# Minibinder design against UDP-N-acetylmuramoyl-tripeptide-D-alanyl-D-alanine ligase from the Chlorella clade

Target sequence: MVGLIRQARSAATAELDPEYRMALARTRQATAIHRAIGFLITGSRARAHVEVRRALHQNSTCRAPLLSTQHSKADLAELYRLHLQESEVPADFGKLLQLRALLDLDFEAAEQIEQEVAQQAAFNI

Starting binder: SRAEIVREFLSAVRELVDMGYPDDGKFHVDYMYDIMKKNGEDPELIRMVEEMMAEVAARMAAQAQ

A model of the two together, with the target as the first chain:
């Protein structure tokens, strides 16, 4: 058991909880995206989608890059497409912007995928 | 508690490293370390993070071989 002096110093730094929670949230988002890529590559598309949703449910307003490891752009784009295809209702635009940031998708790539999914849905009635 | 948050954080970092992404692990653990050092965090919590930093560095060195 650490002494009262060490506990008192830890209490003096308790105001760091929000910063630590943000760091945890960002790490959990990165972990979820990496897991989603792993499931995508192994053909478990349903589990990949669960991980994409898990990443979106983390509370983060940060716009800084999430991943330093570069996945292939095709794999990251496929997660975006998967989310759009599996959503039962029109996607919340704010959530789509967040997902674009998590997947490091530029505007043109994301818009192209959205158009392709919409066209496929219209063709299939 | 901060200690519980740190343990959960390190668990997430370890998962990244075990999945084959130690450079992402380095990015996240270095970020937490800088916050801790700048704010004079409990030395035992800092040591837990330093241990993970060493594990990540060893994994990156092995991959670069």
């Amino acid at each position: 058991m650490v002494g009262l002096i060490r506990q008192a110093r830890s209490a003096a730094t308790a105001e760091l909880d929000p910063e630590y929670r943000m760091a945890l949230a960002r790490t959990r988002q990165a972990t979820a995206i990496h897991r989603a890529i792993g499931f995508l590559i192994t053909g478990s598309r349903a589990r990949a989608h669960v991980e994409v949703r898990r990443a979106l449910h983390q509370n983060s307003t940060c716009r800084a890059p999430l991943l330093s490891t570069q996945h292939s752009k095709a794999d990251l784009a496929e997660l975006y497409r998967l989310h759009l295809q599996e959503s039962e209702v029109p996607a919340d635009f704010g959530k789509l912007l967040q997902l674009r940031a998590l997947l490091d998708l530029d505007f043109e790539a994301a818009e192209q995928i959205e158009q392709e999914v919409a066209q496929q849905a219209a063709f299939n009635i | 508690s901060r200690a519980e948050i740190v343990r959960e954080f390190l668990s997430a970092v370890r998962e990244l490293v075990d999945m084959g992404y130690p450079d992402d692990g380095k990015f996240h653990v270095d970020y937490m370390y800088d916050i801790m050092k700048k704010n004079g965090e409990d030395p035992e919590l800092i040591r837990m993070v330093e241990e993970m930093m060493a594990e990540v560095a060893a994994r990156m060195a092995a991959q670069a071989q």

All structures and binding effects here were computed, and none should be taken as an experimental measurement.

## 1. p.Ala12Glu

In silico, p.Ala12Glu raised affinity for the target, and this design became the incumbent. Alanine, in the binder's first helix, had touched only target Thr27. Glutamate also reached target Arg28 and Thr31 and hydrogen-bonded to the latter, so its length and polar tip appeared to suit this patch.

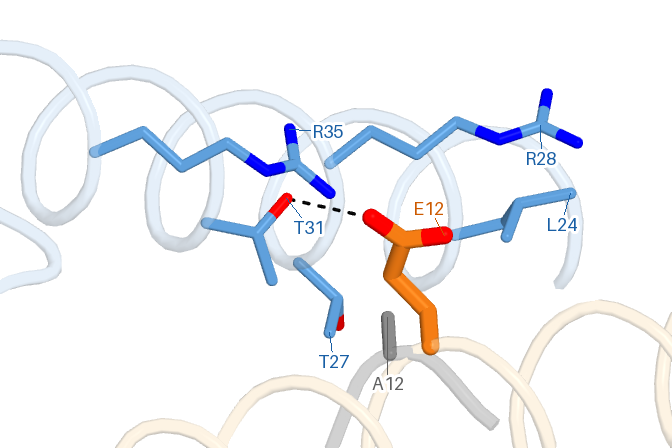
Binder p.Ala12Glu near target Thr27, Arg28 and Thr31, with the old side chain gray, the new one orange and target residues blue. The close-ups each come from a single predicted structure, whose polar contacts are dashed; only those that persist from model to model count as bonds in the text.

## 2. p.Val6Ile/p.Asp24Tyr

Introduced into the incumbent, p.Val6Ile/p.Asp24Tyr produced a predicted loss in binding. Isoleucine lay against target Tyr20, as valine had. In the binder's second helix, Tyr24 spread across a target loop but gave up aspartate's hydrogen bonds to target His34 and the Ser68 backbone. That exchange may have been costly, though neither mutation was tested alone.

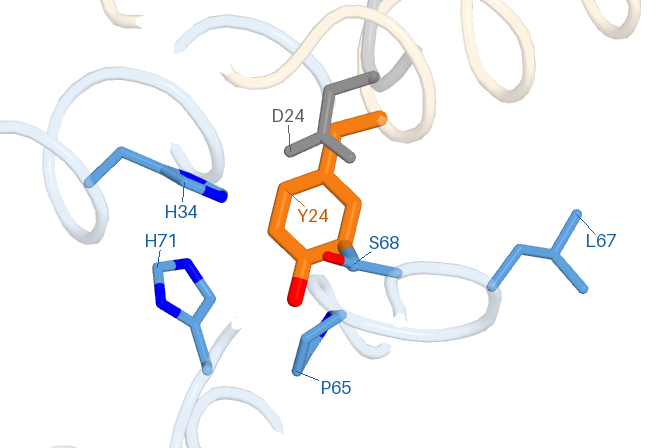
Binder p.Asp24Tyr with target His34, Pro65, Leu67, Ser68 and His71.

## 3. p.His28Glu/p.Met32Trp

According to the model, p.His28Glu/p.Met32Trp probably impaired binding. In the second helix, Glu28 kept histidine's hydrogen bond to target Thr27 and formed a salt bridge with target Arg26, but no longer touched Ala30. Trp32 extended beyond target Tyr20 to Ala23 and Leu24, while binder Ile5, Val6 and Phe9 lost contacts. The bulky indole may have crowded the first helix.

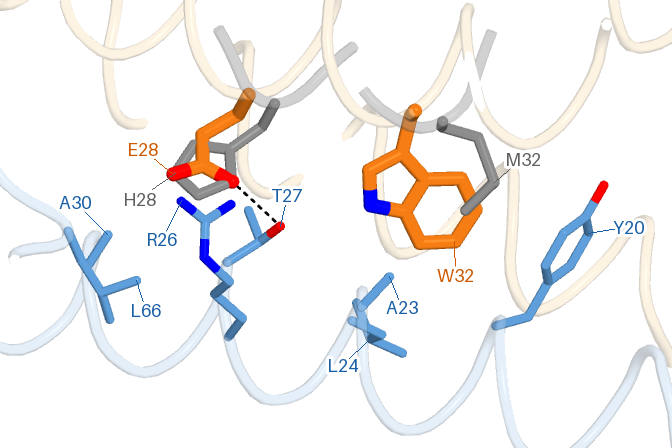
Binder p.His28Glu/p.Met32Trp with target Tyr20, Ala23, Leu24, Arg26 and Thr27.

## 4. p.Asp24Ser

The binder with p.Asp24Ser roughly matched the incumbent in predicted affinity and was not carried forward. Serine replaced aspartate's hydrogen bonds with one to the backbone of target Leu66, and rested against target Leu67 and Ser68. Another small polar residue could apparently serve here.

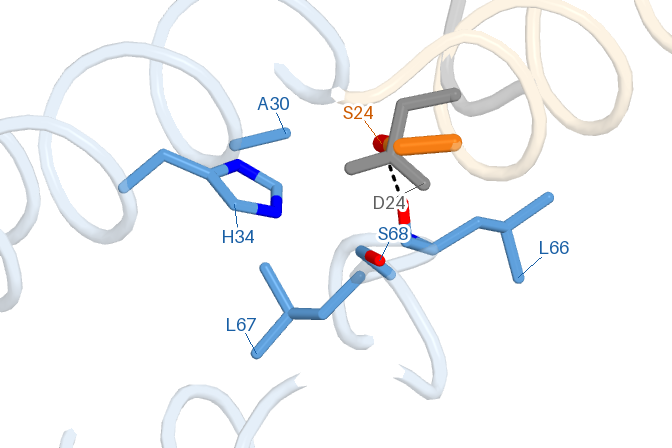
Binder p.Asp24Ser with target His34, Leu66, Leu67 and Ser68.

## 5. p.Phe27Glu/p.Ile35Leu

With p.Phe27Glu/p.Ile35Leu, the modelled association with the target seemed to improve, and this design became the incumbent. Both positions lay in the second helix. Residue 27 only grazed the target before and after, and Leu35 met target Glu19 and Tyr20 just as isoleucine had. These contacts did not explain the gain, although binder Tyr21 and Asp24 made new contacts with target Thr69.

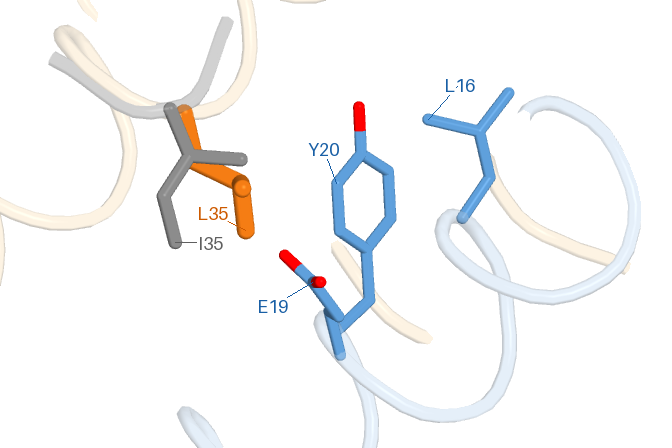
Binder p.Ile35Leu with target Leu16, Glu19 and Tyr20.

## 6. p.Leu16Ala

When p.Leu16Ala was introduced into the incumbent, predicted binding was weakened. Leucine had reached from the first helix to target Ala30 and Thr31, whereas alanine made no lasting contact. Binder Tyr21 and Asp24 also lost their hold on target Thr69. Leucine's hydrophobic bulk likely filled space that a methyl group could not.

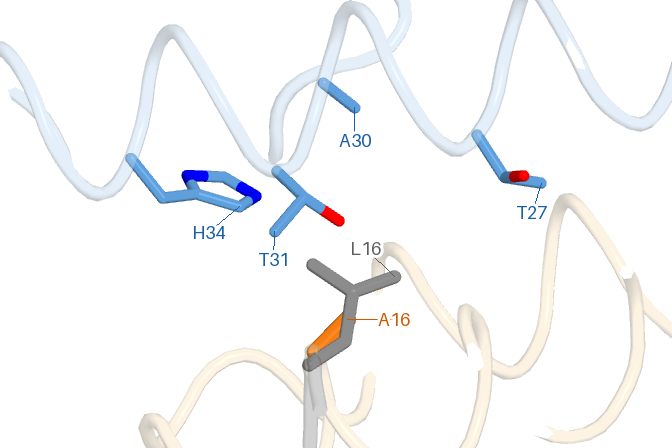
Binder p.Leu16Ala with target Thr27, Ala30, Thr31 and His34.

## 7. p.Met32Lys

In silico, p.Met32Lys lowered affinity sharply. Lysine still lay against target Tyr20, as methionine had, but binder Phe9 lost contact with target Ala23. The likely problem was a positive charge placed in a largely hydrophobic cluster without a compensating partner.

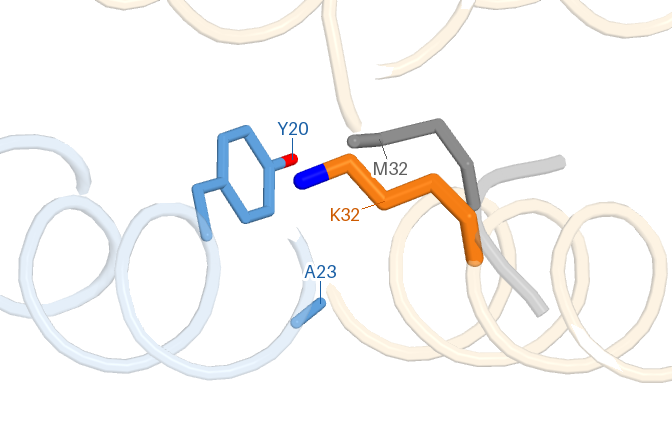
Binder p.Met32Lys with target Tyr20 and Ala23.

## 8. p.Arg2Glu/p.Tyr21Phe

Added to the incumbent, p.Arg2Glu/p.Tyr21Phe reduced computed binding. Arginine, at the start of the first helix, had rested on target Leu16 and Tyr20. Glutamate kept Tyr20 but brought negative charge close to target Asp17. In the binder's interhelical loop, Phe21 retained target His34 and His71 but lost Thr69. Charge repulsion, the missing hydroxyl or both could have been responsible.

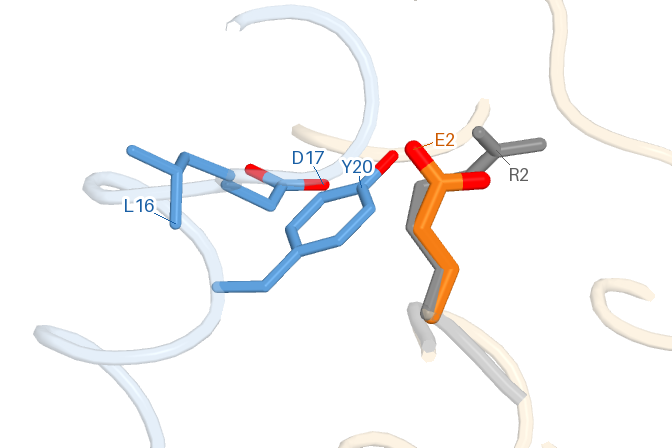
Binder p.Arg2Glu with target Leu16, Asp17 and Tyr20.

## 9. p.Asp24Met/p.Glu41Leu

The pair p.Asp24Met/p.Glu41Leu probably impaired binding, by prediction. Methionine lay along target residues Pro65 to Ser68 but lost aspartate's hydrogen bonds to target His34, Ser68 and Thr69. In the loop after the second helix, Leu41 touched target Tyr20, to which glutamate had hydrogen-bonded. Nonpolar contact seemed a poor substitute at one or both sites.

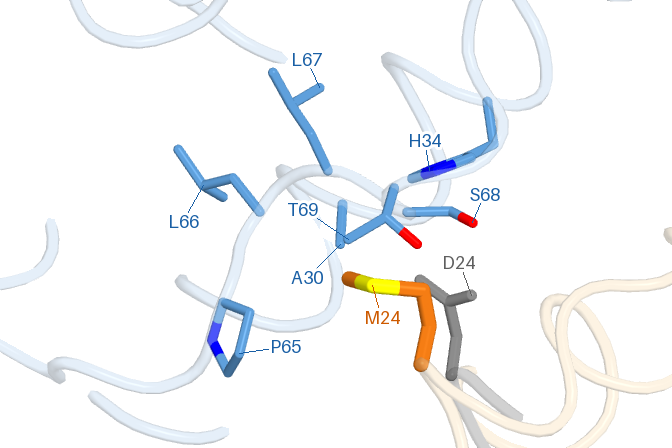
Binder p.Asp24Met with target His34 and Pro65 through Thr69.

## 10. p.Ile5Phe/p.Tyr21Asn

The binder with p.Ile5Phe/p.Tyr21Asn was predicted to underperform the incumbent. In the first helix, Phe5 added target Leu24 to isoleucine's partners, Tyr20 and Arg21, but binder Arg2, Val6 and Phe9 lost contacts. Asn21 hydrogen-bonded to target His34 yet no longer reached Thr69 or His71. Crowding at the first site and lost reach at the second were both plausible causes.

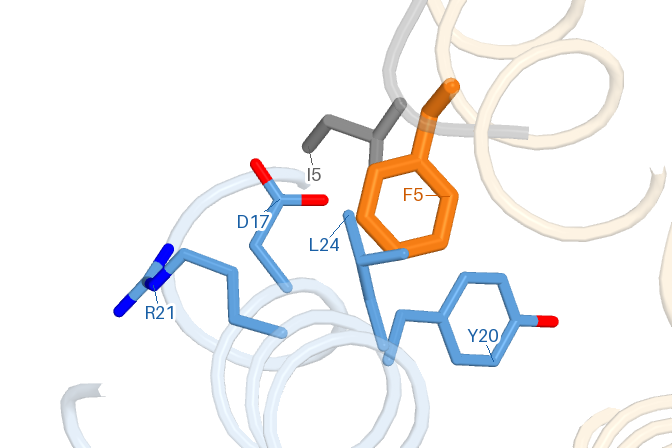
Binder p.Ile5Phe with target Tyr20, Arg21 and Leu24.

## 11. p.Glu12Asp/p.Glu41Ile

With p.Glu12Asp/p.Glu41Ile, the computed association seemed to deteriorate. Aspartate, one methylene shorter than glutamate, kept only target Arg28 and lost the hydrogen bond to target Thr31. Ile41 traded the hydrogen bond to target Tyr20 for nonpolar contact. Either loss could have mattered.

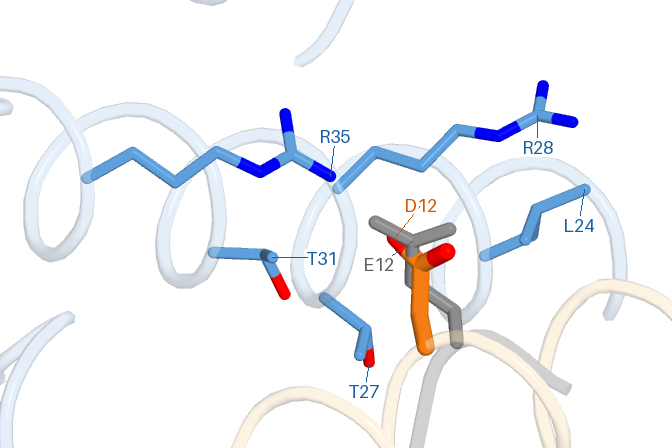
Binder p.Glu12Asp with target Thr27, Arg28 and Thr31.

## 12. p.Glu12Ala/p.Tyr21Trp

When p.Glu12Ala/p.Tyr21Trp entered the incumbent, modelled binding was weakened. Ala12 again touched only target Thr27. Trp21 retained tyrosine's partners, target His34, Thr69 and His71. Given step 1, the reversion was the likelier cause, though tryptophan's own effect remained unknown.

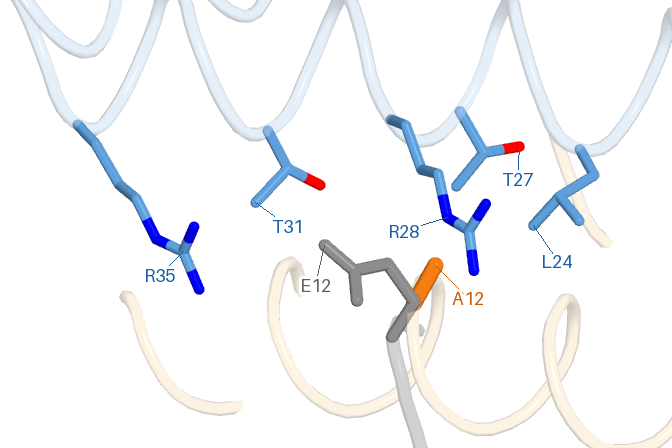
Binder p.Glu12Ala with target Thr27, Arg28 and Thr31.

## 13. p.His28Leu/p.Glu41Ile

In silico, p.His28Leu/p.Glu41Ile lowered affinity. Leucine still touched target Thr27 but lost histidine's hydrogen bond to it and the contact with target Arg26. Ile41 had no stable partner this time. Both mutations removed hydrogen-bonding groups, and their effects could not be separated.

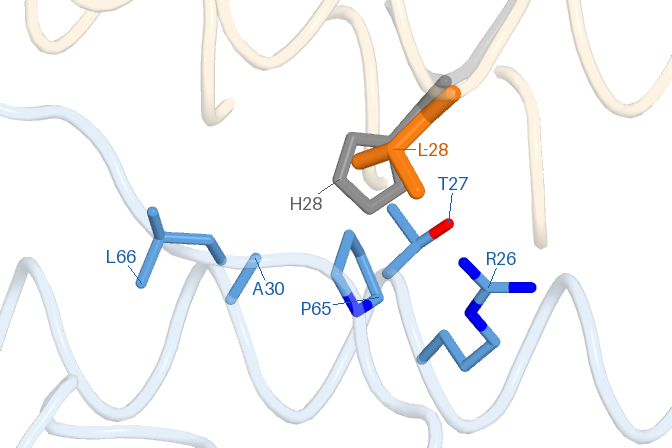
Binder p.His28Leu with target Arg26, Thr27 and Ala30.

## 14. p.His28Tyr

Placed in the incumbent, p.His28Tyr produced a predicted loss in binding. Tyrosine kept target Arg26 and Thr27 and added Ala30, but hydrogen-bonded to the target Leu66 backbone instead of Thr27. Binder Tyr21 and Asp24 lost contacts involving target Thr69 and His34, suggesting that the larger ring disturbed the neighboring interface.

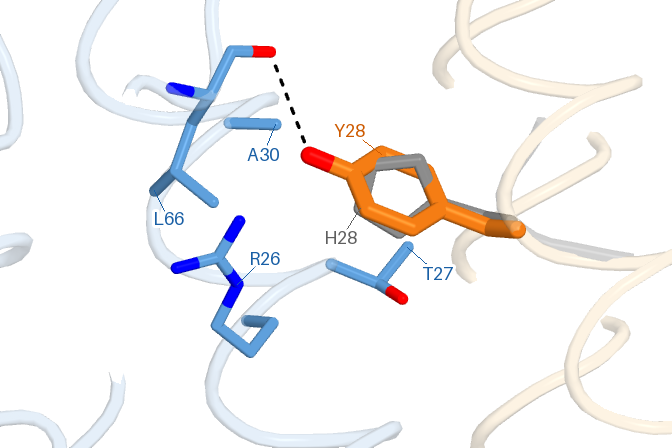
Binder p.His28Tyr with target Arg26, Thr27, Ala30 and Leu66.

## 15. p.Glu12Asp/p.Asp23Glu

Judging by the prediction, p.Glu12Asp/p.Asp23Glu probably impaired binding. Asp12 only brushed target Thr27, Arg28 and Thr31, without glutamate's hydrogen bond. Binder residue 23, in the second helix, stayed at the fringe of target Ser68 and Thr69 in either form. As in step 11, the acid at position 12 appeared too short.

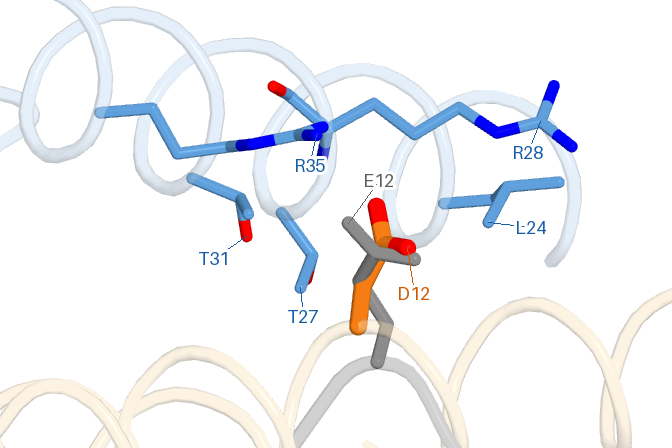
Binder p.Glu12Asp with target Thr27, Arg28 and Thr31.

## 16. p.Met19Ala

The binder with p.Met19Ala fell short of the incumbent in computed affinity. Methionine, near the end of the first helix, had lain against target His34 and Arg35, while alanine held neither. A long, flexible side chain apparently helped cover this part of the target helix.

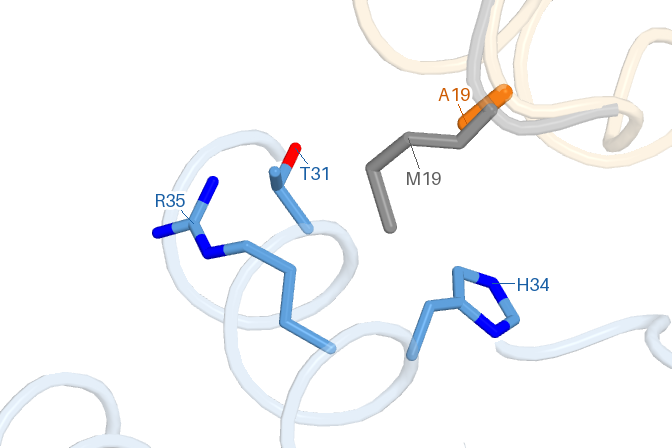
Binder p.Met19Ala with target Thr31, His34 and Arg35.

## 17. p.Tyr21Ile/p.Asp23Leu

With p.Tyr21Ile/p.Asp23Leu, the predicted association seemed to deteriorate. Isoleucine kept target His34 but lost Thr69 and His71, while the previously peripheral residue 23 settled against target Ser68. That new contact may not have offset the loss of tyrosine's reach.

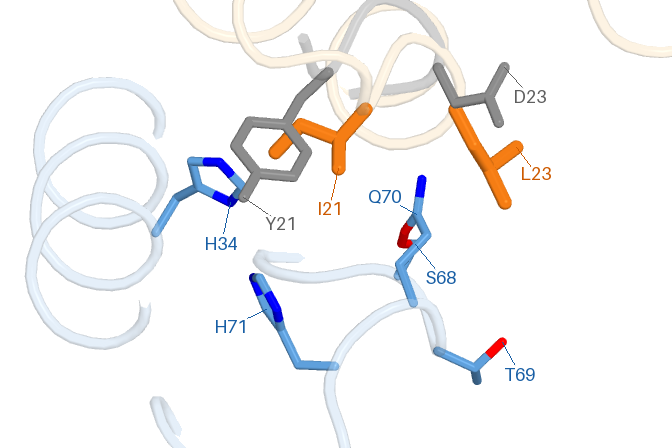
Binder p.Tyr21Ile/p.Asp23Leu with target His34, Ser68, Thr69 and His71.

## Final design

The best design came from step 5 and carried p.Ala12Glu/p.Phe27Glu/p.Ile35Leu. It was predicted to bind far better than the starting binder, with a confidently modelled interface.

Final sequence: SRAEIVREFLSEVRELVDMGYPDDGKEHVDYMYDLMKKNGEDPELIRMVEEMMAEVAARMAAQAQ

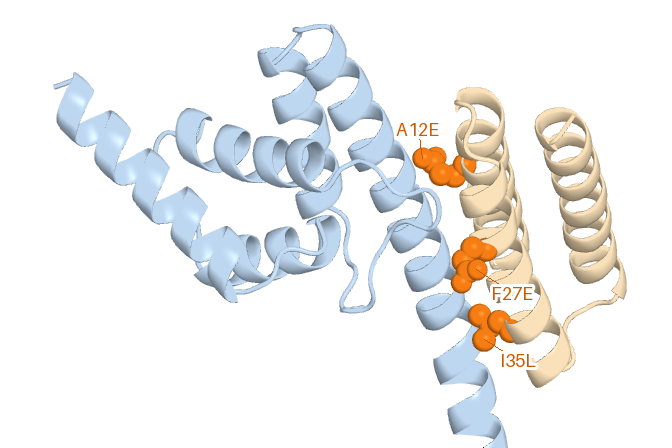
The final complex, with the target pale blue, the binder pale orange and side chains that differ from the start shown as orange spheres.

## What the target wants from a binder

Around target Tyr20, the predictions favored a mostly hydrophobic cluster of binder Ile5, Val6, Met32, Leu35 and Met36, with Phe9 on neighboring target residues. Lysine at binder position 32 caused the largest predicted loss. Designs with larger aromatics at 5 or 32, an acid at 2, or a hydrophobe replacing Glu41 also fared worse, though each carried a second mutation.

Along target Thr27 to Arg35, the predictions favored reach: glutamate at binder position 12 to hydrogen-bond with target Thr31, and leucine at 16 and methionine at 19 rather than alanine. Binder Glu8 and Glu15 formed salt bridges with target Arg28 and Arg35 but were never varied. Histidine at binder position 28 was preferred to tyrosine, and paired mutations offered no better choice.

Near target His34 and the loop from Leu66 to His71, the predictions favored a small polar residue, aspartate or serine, at binder position 24. They also supported keeping binder Tyr21, although its replacements were tested only in pairs. Overall, they argued against shortening well-seated side chains, putting charge into the hydrophobic cluster, or trading hydrogen bonds for bulk.